# Binding an acidic helix on a carboxypeptidase regulatory-like domain

This site posed a problem of mixed chemistry: a short helix and its neighbouring loops set acidic side chains beside exposed hydrophobic ones, with arginines nearby. A binder had to cover the greasy surface without leaving charged groups stranded. The target was a carboxypeptidase regulatory-like domain-containing protein from Bacteroidota, possibly represented by just one domain.

Target sequence: MKKLQQGIRFLFCISILTGLLAACEKPDNLPQLEIRILDINEQPVAGAFSALFETYEDWLAREDPVQVWRRSDSGGKILFTDLEEKIYFIYVRNSEADNSLDEISLAEPLKINYKTEVTIHIR

Starting binder: DVEVETEDEEAFLRRAVRILENEDDDDAEVESTVRIRRRNAGGGGAWTTETVTITKREYRAWRAARPNKSPQAVARVIYQMKLREAAAQ

A model of the two together, with the target as the first chain:
């Protein structure tokens, strides 16, 4: 009896959650940020690690990124999706260099329905 | 433009956290030596040697103010703020 009753409660909670999702209007495309990573010779840097931070303090800490850390592809690019309309702080590194002495933040907030493209240098 | 040479940052931060977590004296310190070169209009400048210091007092205050940050993260914020301030002079 208890297992059947718990199953009914679980199914009820799932139904409520799906109903809330169905009540949403057609969503806009959340902001995207594509980062092109270059070294001091202007060559793309593959396999670099990057994360975004909401604040300068979190960027300094290199902790509590807005999303999981990601790696650049063979062309030196990273795509972050499902972001918010904010100015993010950007950290990029490999085993030898990082961006800490160069561009560390966006110039303006990201925009809904746009993919913003930036170039970040590491040294 | 600024060039900076530091000790292995992660190794320094591990050492700093170990010492500061076990220290009762608020005036206790851990230090890291950094070298900075500031490029002028003609190119190359001289390397200068500077010290980045973390005191127990400031470490404790930051830990209390940021209870959800790891000890390494707290130490890193203090270190990076001071390093970047030194580099900006």
């Amino acid at each position: 009896m208890k297992k059947l009753q718990q199953g009914i409660r679980f199914l009820f909670c799932i139904s409520i959650l799906t109903g809330l999702l169905a009540a949403c209007e057609k969503p806009d495309n959340l902001p995207q940020l594509e980062i092109r990573i270059l070294d001091i010779n202007e060559q793309p840097v593959a396999g670099a690690f990057s994360a975004l931070f909401e604040t300068y303090e979190d960027w300094l800490a290199r902790e509590d990124p807005v999303q999981v850390w990601r790696r650049s592809d063979s062309g030196g690019k990273i795509l972050f999706t499902d972001l918010e309309e904010k100015i993010y702080f950007i950290y990029v590194r490999n085993s030898e260099a990082d961006n800490s002495l160069d561009e560390i933040s966006l110039a303006e907030p990201l925009k809904i329905n746009y993919k913003t493209e930036v170039t970040i240098h590491i040294r | 433009d600024v060039e900076v040479e530091t000790e292995d940052e992660e190794a320094f931060l591990r050492r700093a956290v170990r010492i500061l977590e076990n220290e009762d004296d608020d005036d206790a310190e851990v230090e890291s030596t950094v070298r900075i070169r500031r490029r002028n209009a003609g190119g190359g400048g001289a390397w200068t040697t500077e010290t980045v210091t973390i005191t127990k007092r400031e470490y404790r205050a930051w830990r209390a103010a940021r209870p959800n940050k790891s000890p390494q993260a707290v130490a890193r914020v203090i270190y990076q703020m001071k390093l970047r301030e030194a580099a900006a002079q």

All structures and binding effects here came from computation, and none was measured experimentally.

The starting minibinder laid its third helix against the target helix, Tyr56 to Ala61. The binder's preceding loop met target Glu57, Asp58, Glu63 and Asp64, while its first strand reached Leu101 and Arg123. Each mutant was compared with the template, the best design up to that point.

## W62R

W62R ranked better than the starting design and became the template. In the binder's second helix, tryptophan had packed against target Glu57, whereas arginine formed a salt bridge with it. A positive charge probably suited the carboxylate better than an aromatic ring did.

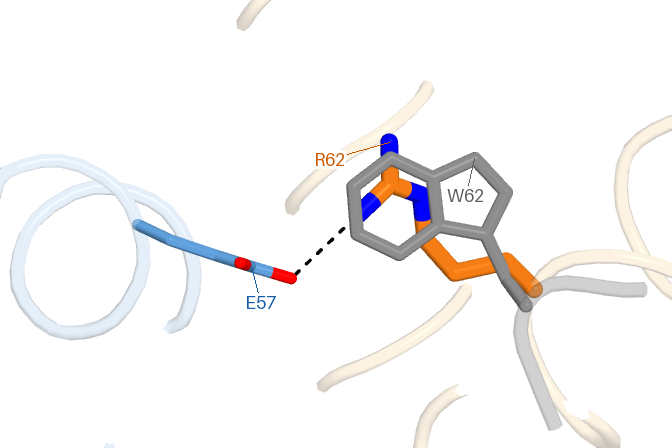
W62R beside target Glu57, with the old side chain gray, the new one orange and target residues blue. Here and below, any dashes link polar atoms that lie close in one sampled model; a bond that most other predictions lack is treated as absent in the text.

## V77I

With V77I, the mutant ranked worse. In the third helix, both side chains packed against target Glu57, Leu60 and Ala61, and binder Lys69 gained contact with Ala61. These contacts did not explain the decline.

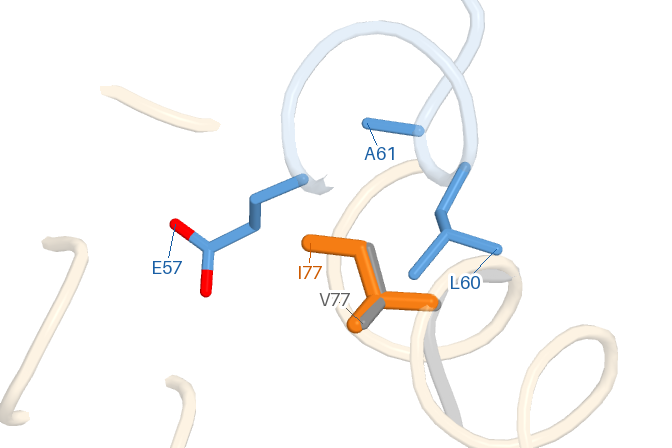
V77I with target Glu57, Leu60 and Ala61.

## R76K

R76K ranked far worse. Arg76, in the binder's third helix, had hydrogen-bonded to the backbone of target Ala61 and packed against Leu60, Ala61 and Arg62, despite that last residue's like charge. The lysine mutant could not be placed reliably. Charge alone was apparently no substitute for arginine's reach and flat, hydrogen-bonding guanidinium group.

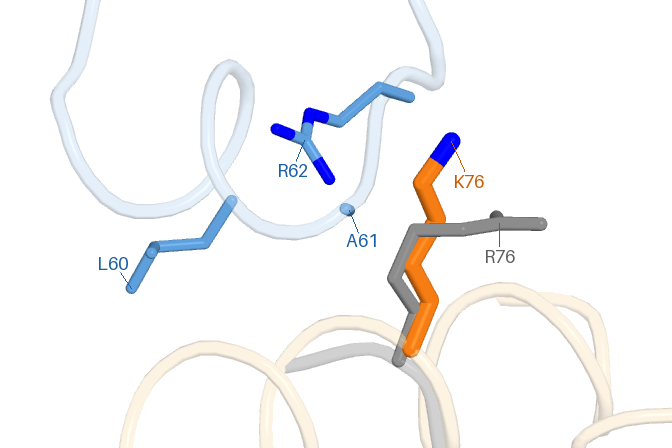
R76K overlaid on the earlier design's pose, with target Leu60, Ala61 and Arg62.

## S70Q

The loop swap S70Q ranked far worse. Binder Ser70 had hydrogen-bonded to target Glu63 through both backbone and side chain, but with glutamine the binding arrangement became uncertain. The small hydroxyl may have fitted a close approach that a longer amide could not.

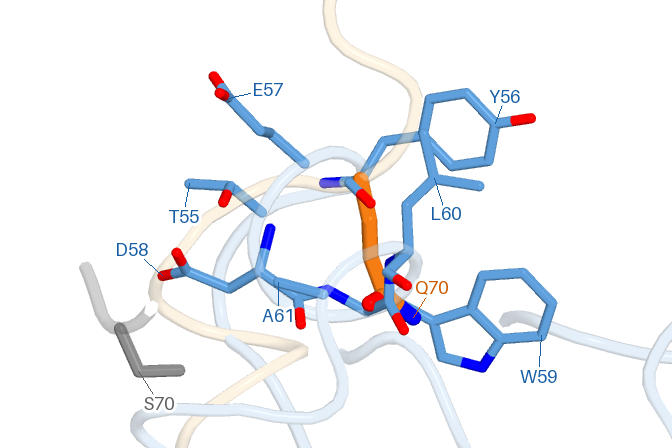
S70Q overlaid on the earlier design's pose, with target residues Thr55 to Ala61.

## E9D

E9D left the ranking about level, so the template stayed. Glu9, in the binder's first helix, had formed a salt bridge with target Arg62, while the shorter aspartate made no lasting contact. Binder Arg76 also stopped packing against Leu60. Neither interaction seemed essential.

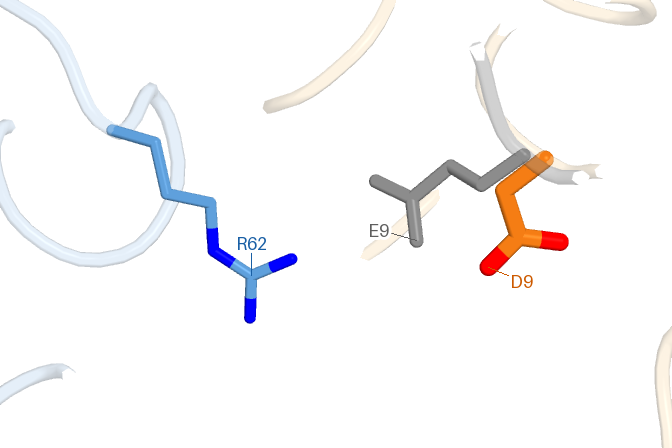
E9D near target Arg62.

## Q80L

The Q80L mutant ranked far worse. Gln80, in the third helix, had rested against target Leu60 and Arg62, and with leucine no dependable complex emerged. Although a neighbouring leucine might invite hydrophobic packing, this position may have needed an unbranched chain with a polar tip.

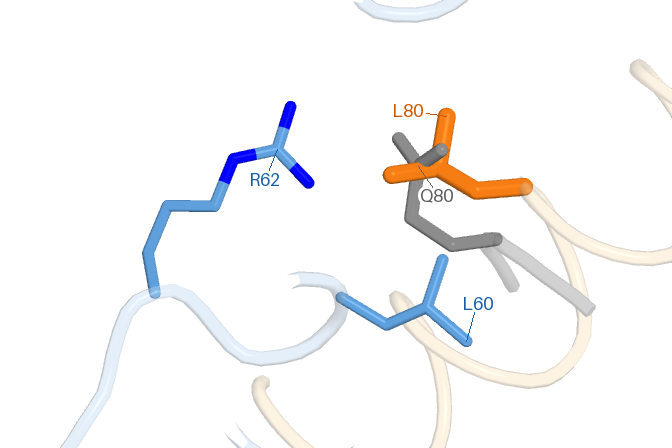
Q80L with target Leu60 and Arg62.

## M81I

Swapping in isoleucine, M81I, ranked worse. Both residues touched target Leu60 from the third helix, so the contacts gave no clear cause. Flexible methionine may have moulded to the leucine better than a side chain branched near the backbone.

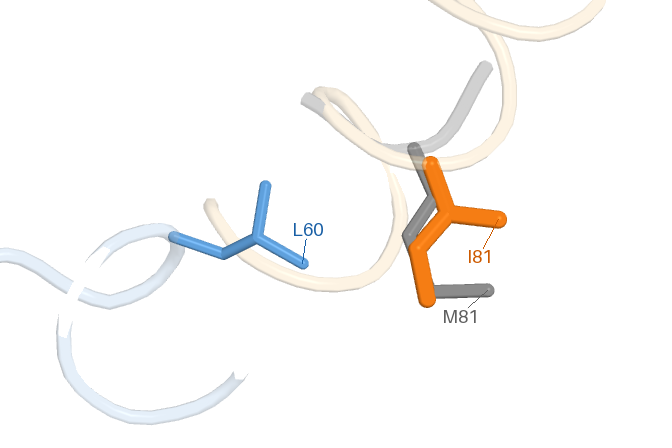
M81I against target Leu60.

## M81E

M81E ranked far worse. Glutamate still touched target Leu60, but binder Glu9 lost its salt bridge with target Arg62, and binder Lys69 and Ser70 lost their backbone-mediated hydrogen bonds with Glu63. A carboxylate against a hydrophobic residue, on an already acidic surface, plausibly unsettled the wider interface.

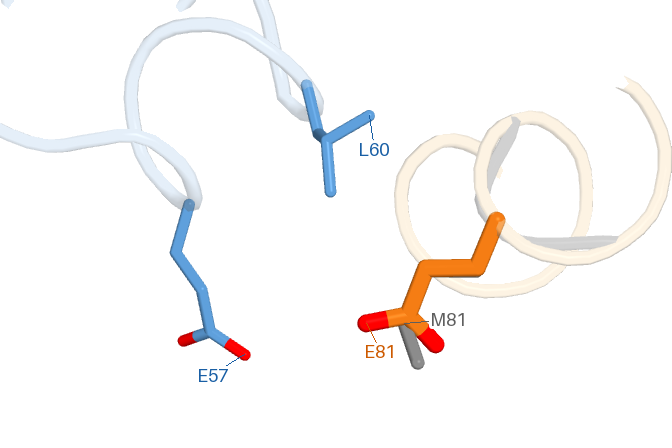
M81E with target Glu57 and Leu60.

## A87I

A87I ranked better and joined W62R in the template. Near the end of the third helix, alanine had made no consistent target contact, while isoleucine just grazed target Leu101. Binder Gln80 also lost its packing against target Arg62. Extra hydrophobic cover may have helped, though so light a touch was an incomplete explanation.

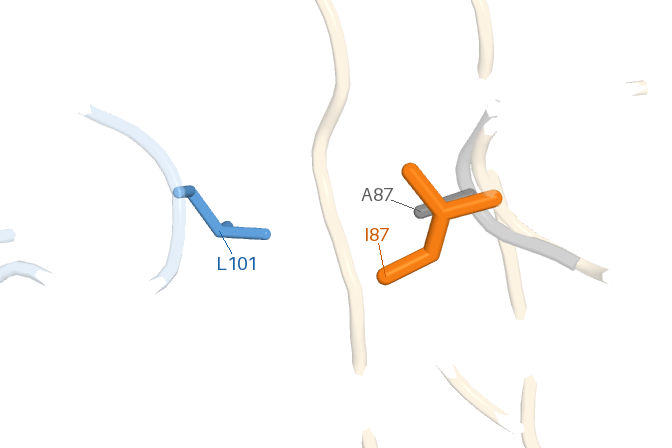
A87I near target Leu101.

## V2L

The ranking was essentially unchanged by V2L, which was not kept. Valine and leucine in the binder's first strand made the same hydrogen bond to target Arg123. It came from the binder's backbone, which probably explained the tolerance.

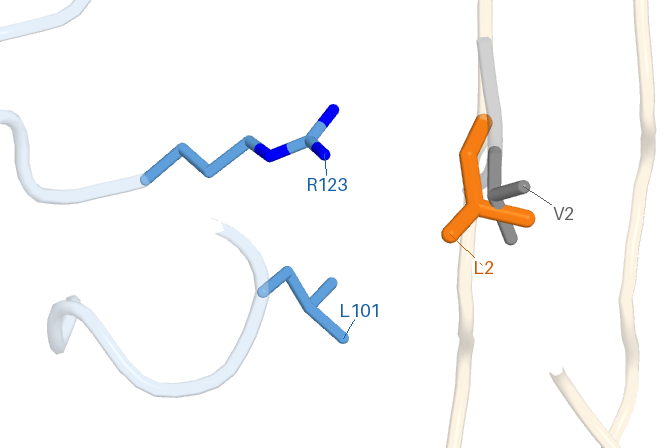
V2L with target Leu101 and Arg123.

## R62Q

R62Q ranked worse. The salt bridge from binder Arg62 to target Glu57 gave way to a neutral hydrogen bond. New packing elsewhere, binder Lys69 on target Glu63 and binder Gln80 on target Arg62, did not compensate. Alongside the tryptophan comparison, this suggested that the charge mattered.

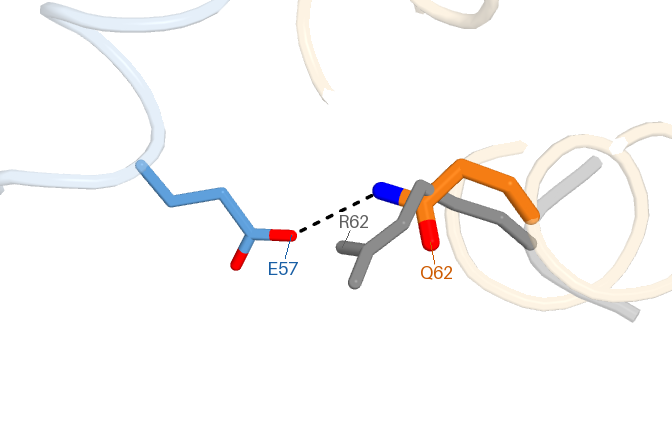
R62Q beside target Glu57.

## R76A

Trimming the side chain with R76A ranked far worse and left the binding position unresolved. Alanine could neither donate arginine's hydrogen bond to the target Ala61 backbone nor match its packing against Ala61 and Arg62. Removing the like-charge pairing evidently did not offset this.

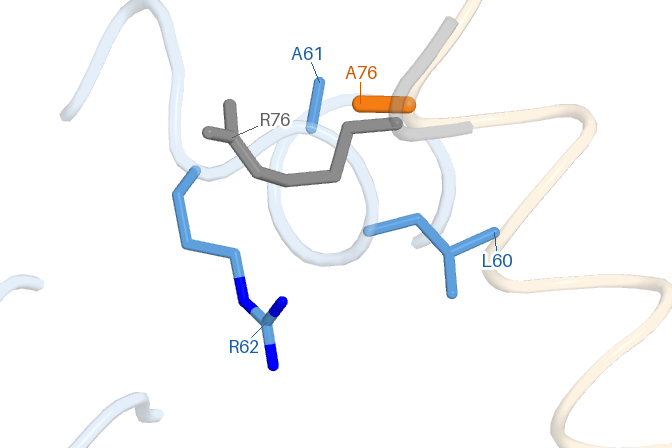
R76A with target Leu60, Ala61 and Arg62.

## R66N

The R66N mutant ranked worse. Arg66, in the binder's loop, had both packed against target Glu57 and formed a salt bridge with it. Short, neutral asparagine kept no regular contact. Glu57 appeared to benefit from this arginine even with binder Arg62 present.

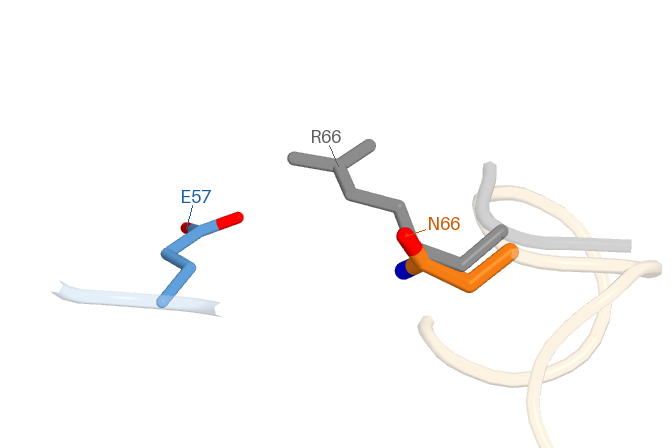
R66N near target Glu57.

## V77I on the W62R/A87I template

On this template, V77I ranked about the same and was not adopted. Isoleucine again kept valine's contacts with target Glu57, Leu60 and Ala61. The extra carbon brought no benefit in either background, and the contacts did not show why only the earlier mutant suffered.

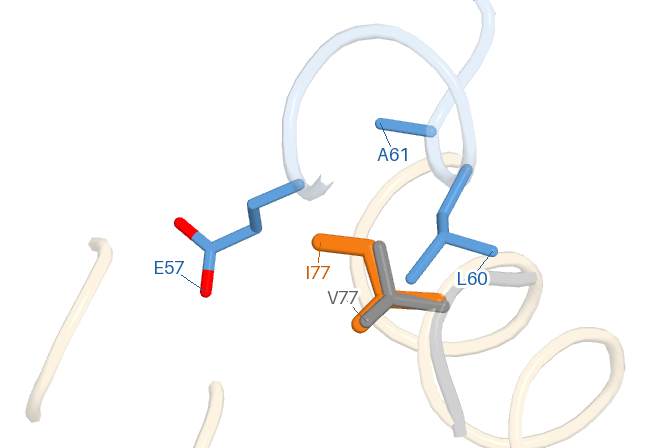
V77I with target Glu57, Leu60 and Ala61.

## Q80V

Q80V ranked far worse. Valine kept glutamine's contact with target Leu60 and added Trp59, while binder Lys69, Ala73 and Leu83 gained packing against target Glu63, Ala61 and Leu101, respectively. However, binder Arg66 stopped packing on Glu57, and Arg76 on Ala61. As with leucine, a branched hydrophobic residue seemed a poor fit, here perhaps shifting the binder's seating.

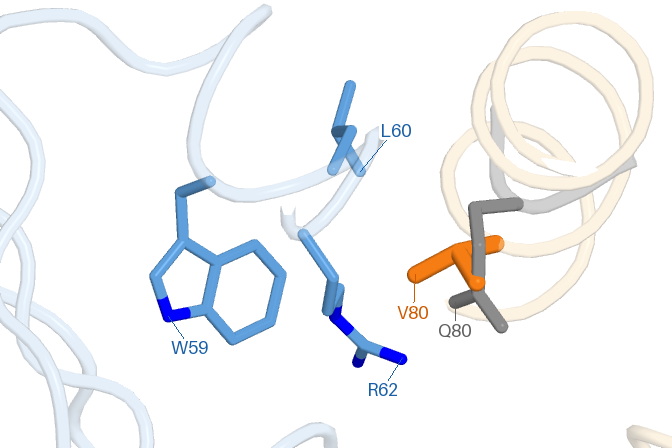
Q80V with target Trp59, Leu60 and Arg62.

## R76L

R76L ranked far worse, with no trustworthy placement on the target. Leucine offered bulk for packing against target Ala61 and Arg62, but no side-chain donor for the Ala61 backbone. Together with lysine and alanine, it pointed to a need for arginine's combination of length and hydrogen-bonding geometry.

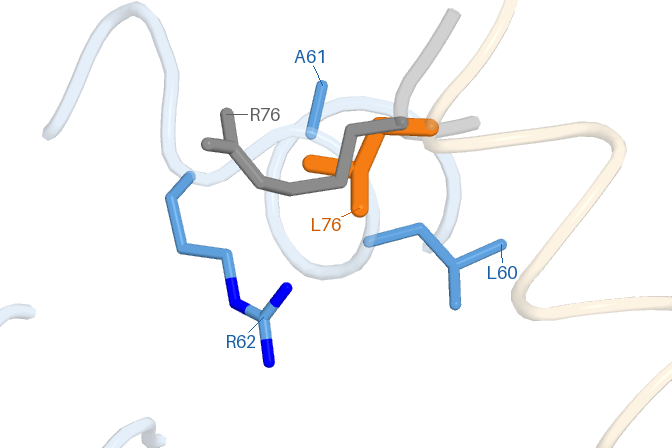
R76L with target Leu60, Ala61 and Arg62.

## The resulting design

The best design overall was W62R/A87I, which ranked better than the start and had a confidently predicted interface.

Final binder: DVEVETEDEEAFLRRAVRILENEDDDDAEVESTVRIRRRNAGGGGAWTTETVTITKREYRARRAARPNKSPQAVARVIYQMKLREAIAQ

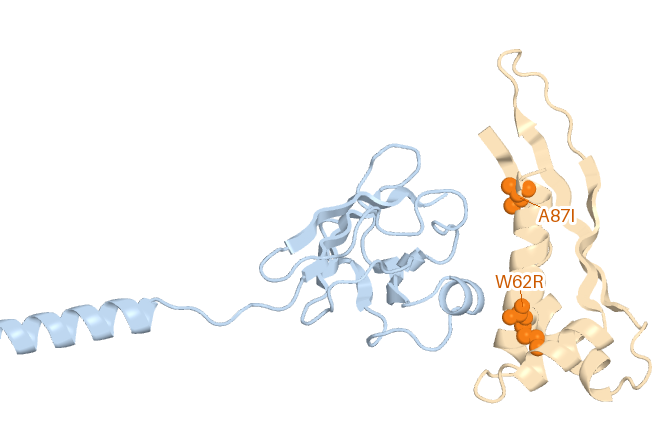
The whole final complex, with the target pale blue, the binder pale orange and side chains changed from the start as orange spheres.

## What this target wants

The predictions favored arginines at binder positions 62 and 66 to pair with target Glu57, and above all Arg76 to hydrogen-bond to the target Ala61 backbone. They also favored small, polar Ser70 against target Glu63. Around target Leu60, the preferred binder residues were compact Val77, polar Gln80 and flexible Met81, with Ile87 extending toward Leu101.

Binder Lys69, bridging target Asp58 and Asp64, and binder Arg84, contacting Tyr56, Trp59 and Ser100, also formed part of the modelled interface but were never varied. Positions 2 and 9 tolerated the conservative swaps tried.

The predictions argued against replacing Arg76, even with lysine, and against neutral residues at 62 or 66, a long side chain at 70, branched hydrophobic residues at 80 or 81, and a negative charge at 81.